# A minibinder against a bacterial DNA protection protein

Target, a bacterial DNA starvation/stationary phase protection protein: MSLQLKRSIVPDATREKTVAILQGCLVDLLDLALQGKQAHWNLLGTRFRSVHLQLDEIIDAARMASDEVAERIVTLGRAADGRAAEIAGSTRLEKFPGGLLSVDDAISHYSDRLAKTIEGLRSGISQLGELDPISEDLLIGISAGLEKHLWMMQAQEV

Starting minibinder, 63 residues: MRFSEEEIEQMVARKARYYVRQGLSEEEADAEVAAFLERHGIPNPPYYRRRFREEFRRARAAQ

Folding the sequences together gives this model.
């Protein structure tokens, strides 16, 4: 049995490109949240408590953003794919270090992943302007939040 | 694709703030929003370009 939405809200010609762009961003956002938890659990050192709590704030933002992106994909009439195997196979983020992690290394490594996630969002924004202005606007909003988080995270590297 | 006036105003306001963060000049940003309005057949371009410019200037001043 083939399940699908009965009503279409975008031209078919743009749907596949839009969904592919959104799916790429979804995977990065999910991976950002997973890597954030990895850092959050394994963090050691001075400034532990402030960075430990800050990581959870960013994780929450990434999870909320991933939900918005996934729901947009479904609204466009396609299934979102957030399965672990898909994240591992398609993420644009570099593999996060395993094991215990110093506060300074957590700040450095996670700032890199935030920057990469934002880079993917900005690439999506550039392409979506001519495809789906609602998806473009969604990613603009998400980017604003993550850019603020990146600033606050990497400011701790001085 | 049909958008309410409120949706268009919110989209152009977010674009204005985004273009400030990207470092675009007012001229570059105005060209981008003009192209956006034309591409999507959004009516009353002078109104939305004025709203965009107001937000762009406000956002740049707040940096």
């Amino acid at each position: 049995m083939s399940l699908q939405l009965k009503r279409s809200i975008v031209p078919d010609a743009t749907r596949e490109k839009t969904v592919a762009i959104l799916q790429g961003c979804l995977v990065d956002l999910l991976d950002l949240a997973l890597q954030g938890k990895q850092a959050h659990w394994n963090l050691l050192g001075t400034r532990f408590r402030s960075v430990h709590l800050q990581l959870d704030e960013i994780i929450d933002a990434a999870r909320m953003a991933s939900d918005e992106v996934a729901e947009r994909i479904v609204t466009l009439g396609r299934a979102a794919d957030g399965r672990a195997a898909e994240i591992a196979g398609s993420t644009r983020l570099e593999k996060f270090p395993g094991g215990l992690l110093s506060v300074d290394d957590a700040i450095s490594h996670y700032s890199d992943r935030l920057a990469k996630t934002i880079e993917g969002l900005r690439s999506g924004i550039s392409q979506l302007g001519e495809l789906d202005p609602i998806s473009e606007d969604l990613l603009i909003g998400i980017s604003a939040g993550l850019e603020k988080h990146l600033w606050m995270m990497q400011a701790q590297e001085v | 694709m049909r958008f309410s006036e409120e949706e268009i105003e919110q989209m152009v306001a977010r674009k204005a703030r985004y273009y400030v963060r990207q470092g675009l000049s007012e001229e570059e940003a105005d060209a981008e929003v003009a192209a956006f309005l034309e591409r999507h057949g959004i009516p009353n371009p002078p109104y939305y370009r004025r709203r965009f410019r107001e937000e762009f200037r406000r956002a740049r001043a707040a940096q």

The site of interest is a mostly helical stretch of the target from R122 to E147. It combines nonpolar residues (I125, L131, P133, I134, I140, A144) with acidic ones (E130, D132, E136, D137, E147), the basic R122 and the small G129 and S143.

Every structure and binding effect described here is computed rather than measured. Each trial mutates the binder and compares it with the reference, the best design so far. The first reference is the starting design, whose position on the target cannot be predicted with confidence.

## Trial 1: M11A

Introducing M11A is predicted to lower binding to the target. The mutation cuts a long, flexible, nonpolar side chain in the binder's first helix back to a methyl group. Neither version docks reliably, so the loss cannot be traced to a contact. The starting design remains the reference.

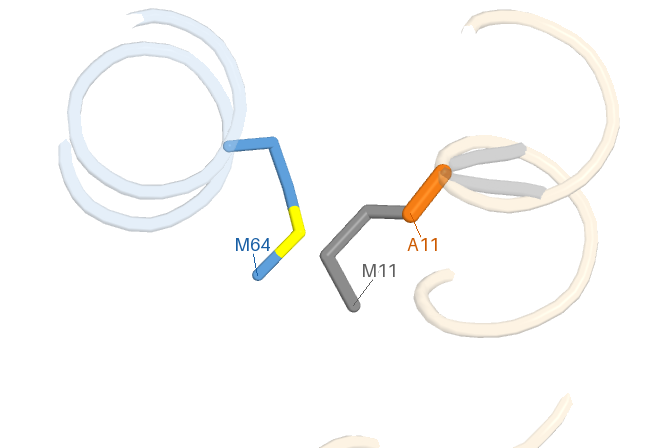
M11A near target M64, with the old binder laid onto the new pose; in close-ups the old side chain is gray, the new one orange and target residues blue. The close-ups each come from a single predicted structure, whose polar contacts are dashed; only those that persist from model to model count as bonds in the text.

## Trial 2: M1R and H40K

Following M1R and H40K, the modelled complex shows impaired binding. Both add positive charge to the binder, at its N-terminus and in its second helix. Although the site is rich in acids, no dependable pose emerges, and the pair is dropped.

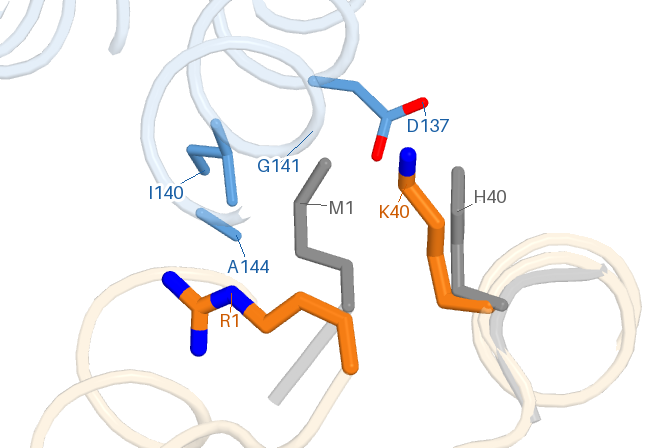
H40K and M1R with target D137, I140, G141 and A144, the old binder laid onto the new pose.

## Trial 3: Y18I and F36Q

If the binder undergoes Y18I and F36Q, its complex is expected to form less readily. Each of the first two helices loses an aromatic ring, one to a branched aliphatic group and the other to an amide. Placement stays uncertain, and the two effects cannot be separated. Neither mutation is kept.

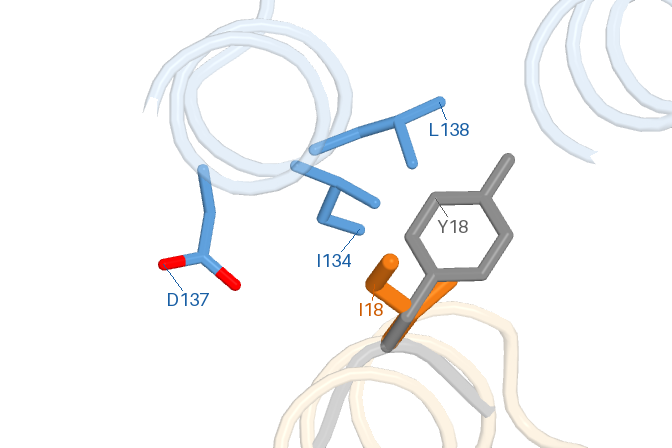
Y18I with target I134, D137 and L138, the old binder laid onto the new pose.

## Trial 4: R14Q and F36L

In the presence of R14Q and F36L, predicted binding appears diminished. The binder's first helix gives up a positive charge, while its second trades a ring for a smaller nonpolar group. There are no trustworthy contacts to explain the result, and the reference stands.

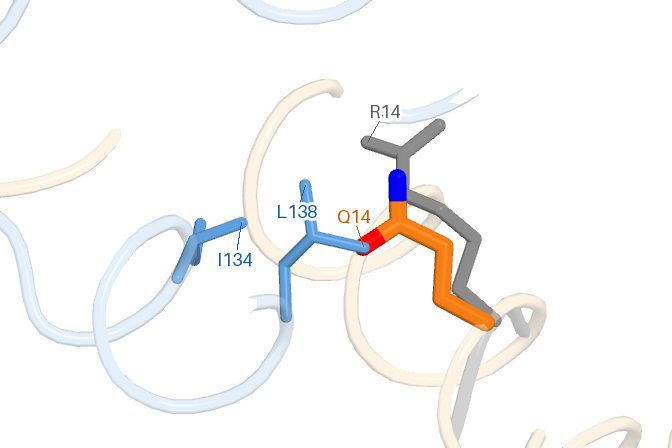
R14Q with target I134 and L138, the old binder laid onto the new pose.

## Trial 5: I8V

After I8V, the binder shows about the same computed affinity as the reference. This conservative change in the first helix removes a methylene group and preserves the branched, nonpolar character. The pose remains unresolved, and with no clear gain I8 is retained.

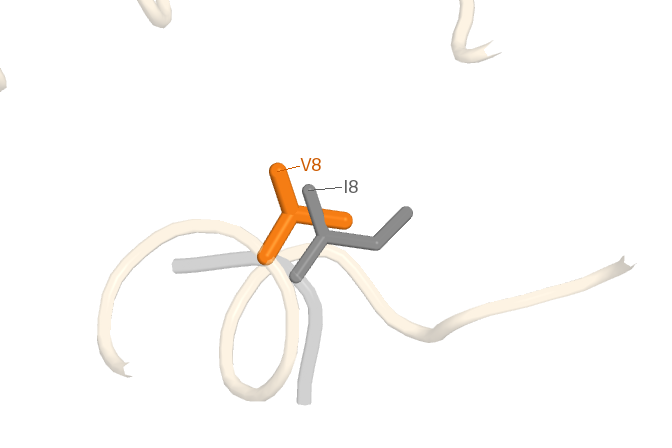
I8V, with no target residue close enough to be drawn.

## Trial 6: M1N and R39K

Scoring M1N with R39K suggests poorer binding. The binder's terminal residue becomes polar, and position 39 in its second helix keeps its charge but exchanges a broad guanidinium group for a compact amine. No reliable structure shows which change matters, and both are discarded.

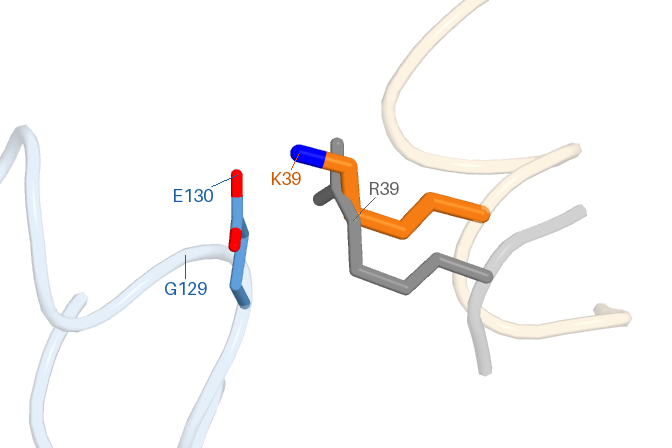
R39K with target G129 and E130.

## Trial 7: M1Q and Q22L

Introducing M1Q and Q22L is expected to weaken binding. The binder gains an amide at its terminus and loses one to a nonpolar side chain in its first helix. It still finds no well-defined place on the target, so neither mutation can be singled out. The reference is unchanged.

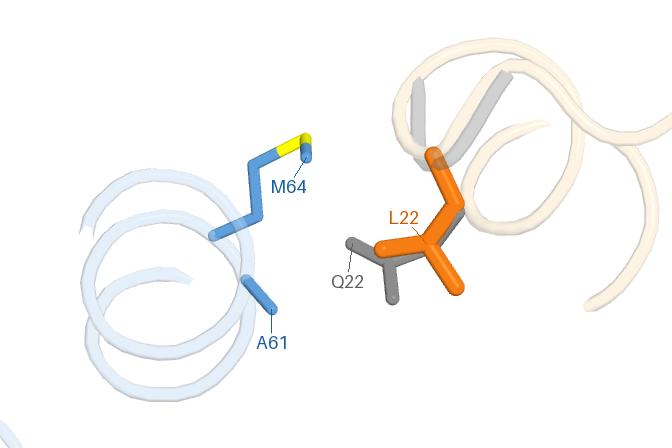
Q22L with target A61 and M64, the old binder laid onto the new pose.

## Trial 8: R21E

Following R21E, the complex shows weaker predicted binding. The mutation reverses a charge in the binder's first helix. An extra carboxylate could be unwelcome at an acidic site, but without a credible pose this is only an inference. R21 stays.

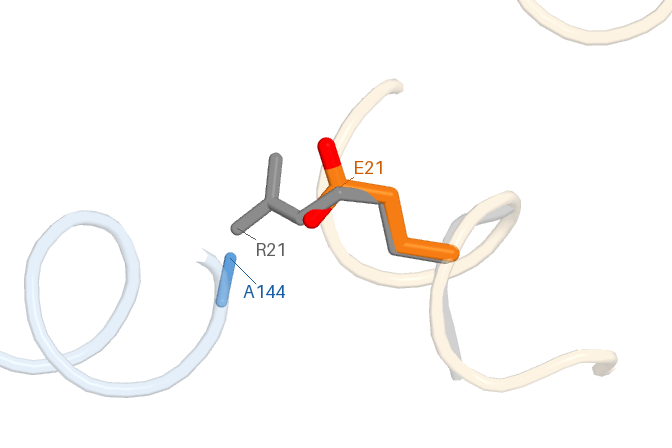
R21E with target A144, the old binder laid onto the new pose.

## Trial 9: M11H

If the binder undergoes M11H, the complex is predicted to form less readily, and the mutation is rejected. Docking is again ambiguous. Since a polar ring and a small alanine both do worse here, this first-helix position may prefer the nonpolar reach of methionine.

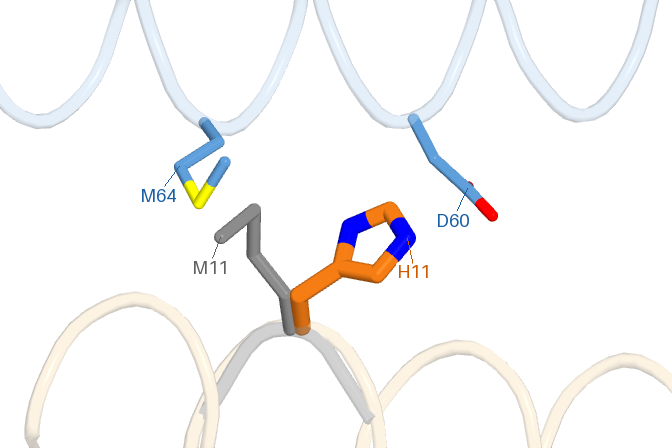
M11H with target D60 and M64, the old binder laid onto the new pose.

## Trial 10: R14E and Q22R

In the presence of R14E and Q22R, modelled binding appears reduced. The binder's first helix turns negative at one position and gains a positive charge two turns along. Its contacts are too uncertain to account for the loss, and the starting design is still the reference.

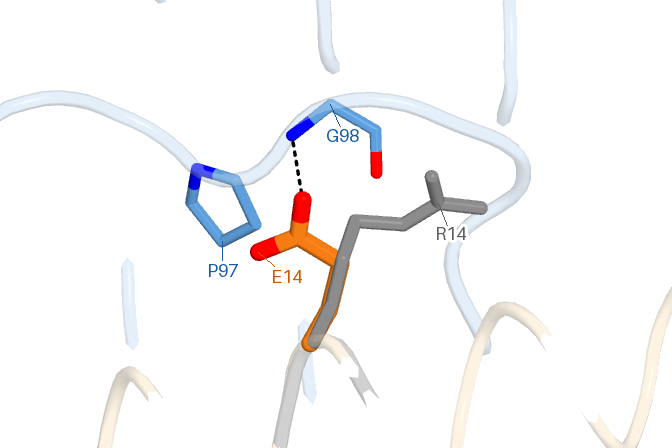
R14E with target P97 and G98, the old binder laid onto the new pose.

## Trial 11: E32K

After E32K, the binder shows a gain in predicted affinity over the reference. It now adopts a credible pose, yet K32, in its second helix, makes no lasting contact with the target. Direct contacts therefore do not explain the gain. The charge reversal may ease the approach to an acidic surface, or may steady the binder's own fold. The E32K design becomes the reference.

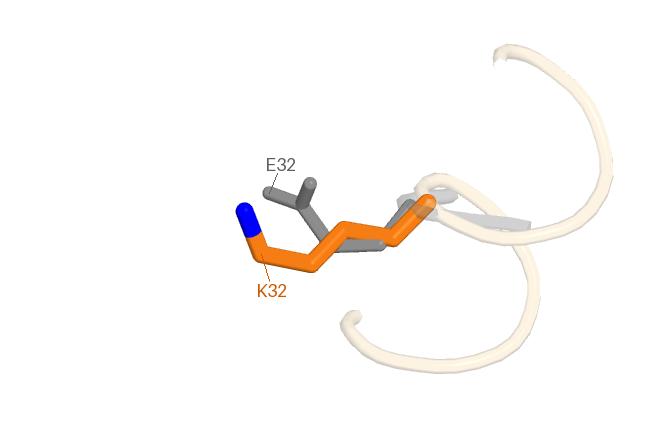
E32K, with no target residue near enough to appear.

## Trial 12: R39I

Scoring R39I suggests much poorer binding. In the reference, binder R39 lies against target E130, a suitable neighbor for a long, positively charged side chain. Isoleucine is shorter, uncharged and unable to hydrogen bond through its side chain, which may be why the pose becomes unreliable. R39 is retained.

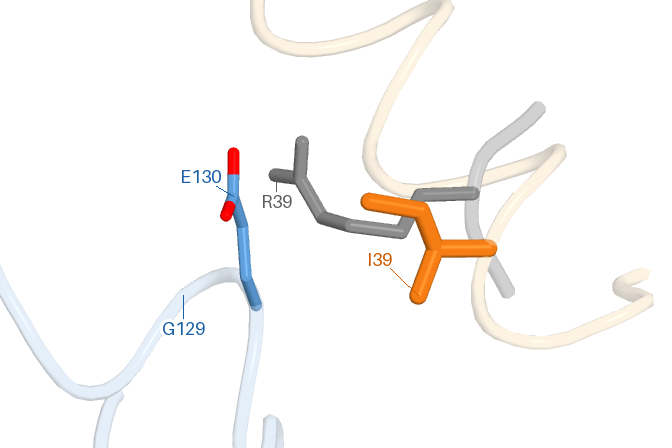
R39I with target G129 and E130.

## Trial 13: R39K

Introducing R39K, this time alone, is predicted to lower binding, though less severely than isoleucine does. Lysine preserves the positive charge beside target E130, but the binder again loses its defined placement. Together, the substitutions suggest that charge helps and that arginine's reach and flat guanidinium group add something more. The reference holds.

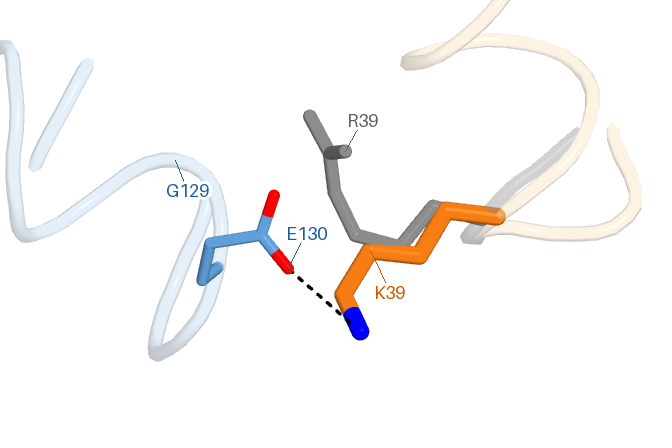
R39K beside target G129 and E130.

## Trial 14: F3W and R14Q

Following F3W and R14Q, the modelled complex shows severely impaired binding. In the reference, F3 in the binder's N-terminal loop rests on target P133 and I134, while binder R14 packs against target D137 and forms a salt bridge with it. Glutamine cannot supply that charge pairing, and tryptophan may be too bulky for the phenylalanine's place. Either could underlie the loss of a clear pose, and neither is kept.

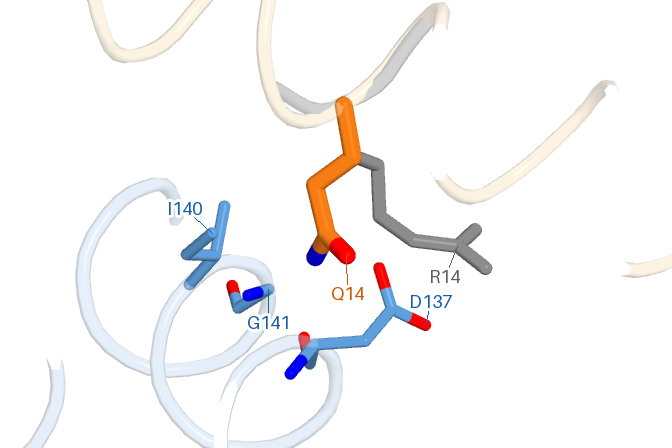
R14Q with target D137, I140 and G141, the variant laid onto the earlier design's pose.

## Trial 15: H40W

If the binder undergoes H40W, its complex is expected to form far more readily. Binder H40, in the second helix, hydrogen bonds to the backbone of target G129 and touches target P133. Tryptophan gives up that bond but spreads across target E130, L131 and P133. Elsewhere, binder R21 gains a hydrogen bond to target S143, and binder F36 loses contact with target P133.

The broad indole ring probably covers this patch well enough to outweigh the lost interactions, perhaps helped by the adjustment at binder R21. H40W joins E32K in the new reference.

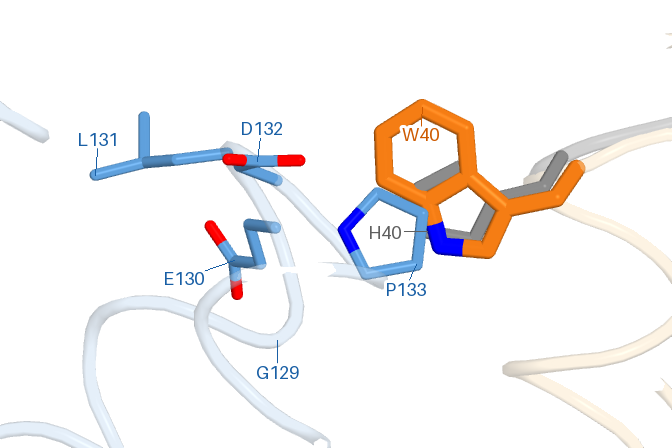
H40W with target G129, E130, L131, D132 and P133.

## Trial 16: R2K and Y18E

In the presence of R2K and Y18E, predicted binding appears greatly diminished, and the pose is no longer dependable. In the reference, binder R2 has no persistent target partner, whereas binder Y18 packs against target R122, I125 and I140. Placing a carboxylate against those isoleucines is the likelier cause, although this pair does not isolate it. Both mutations are dropped.

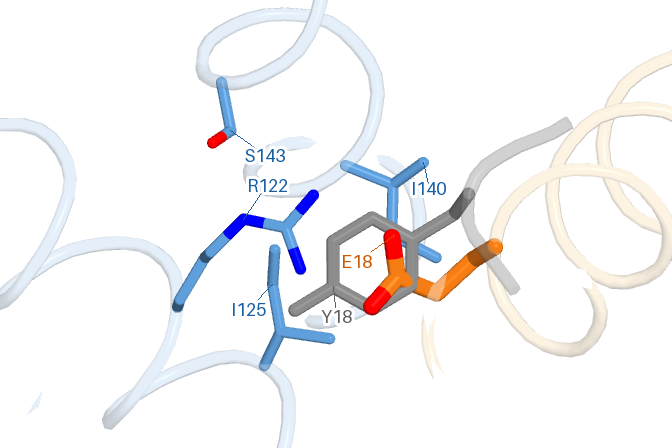
Y18E with target R122, I125, I140 and S143.

## Trial 17: Y18D

After Y18D, the binder shows a large loss in computed affinity and no longer docks convincingly. Here the change at binder position 18 stands alone. Aspartate has little surface to offer target I125 and I140, and nearby target R122 apparently cannot compensate for the missing ring. With the earlier glutamate and isoleucine variants, both paired with other mutations, this points to a preference for a large aromatic residue. Y18 stays.

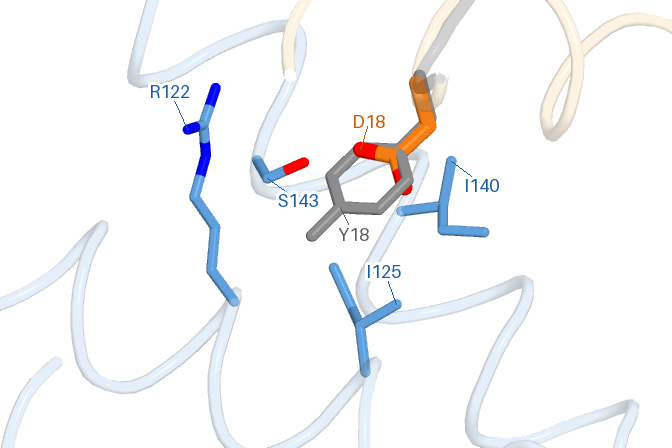
Y18D with target R122, I125, I140 and S143, the variant laid onto the earlier design's pose.

## Trial 18: Q10G and Q22L

Scoring Q10G with Q22L suggests better binding. Both lie in the binder's first helix. Position 10 has no stable target contact before or after, while binder Q22 only grazes target R122 and L22 packs against it. Leucine plausibly suits the nonpolar stem of that arginine.

The credit cannot be assigned, however, because neither mutation is tested alone, and Q22L is also part of the losing pair in trial 7, on a different background. Both mutations are carried forward.

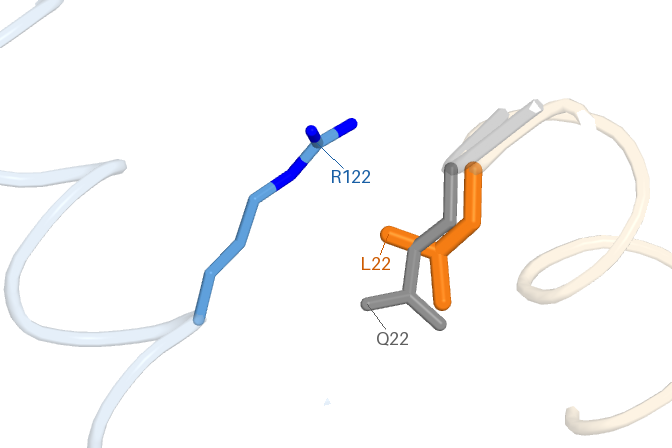
Q22L with target R122.

## What this target wants from a binder

The best design carries Q10G, Q22L, E32K and H40W. It is predicted to bind far better than the starting design, with a confidently modelled interface.

Final minibinder: MRFSEEEIEGMVARKARYYVRLGLSEEEADAKVAAFLERWGIPNPPYYRRRFREEFRRARAAQ

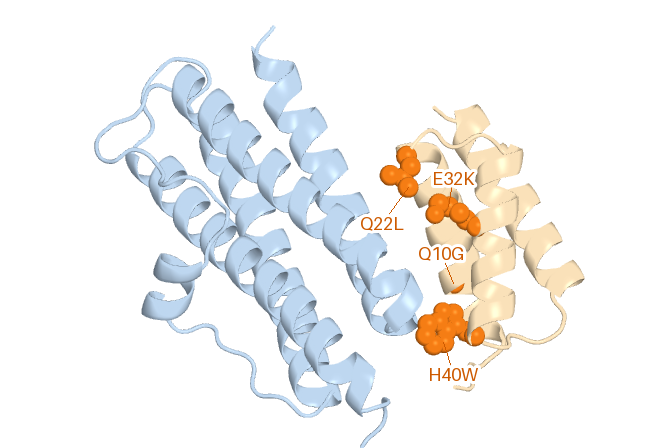
The whole final complex, with the target pale blue, the binder pale orange and side chains that differ from the start shown as orange spheres.

The predictions favor aromatic side chains at two binder positions: Y18 against target R122, I125 and I140, and W40 across target E130, L131 and P133. Nonpolar residues extend this packing. Binder M1 and F3 meet target P133, with F3 also reaching target I134, while binder M11 lies on target D137 and binder L22 on target R122.

They also favor long, basic side chains facing the target's acids. Binder R14 forms a salt bridge with target D137, and binder K15, never varied here, with target E136. Binder R21 pairs with target E147, hydrogen bonds to target S143 and packs on target A144, despite lying near the like charge of target R122. Binder R39 rests on target E130 and hydrogen bonds to its backbone. Away from the contacts, lysine is preferred to glutamate at binder position 32.

The predictions argue against an acid at binder position 18 or 21, and against replacing binder R39, even with lysine. More tentatively, they discourage alanine or histidine at binder position 11, tested only without a reliable pose, and the loss of binder R14, tested only alongside other mutations.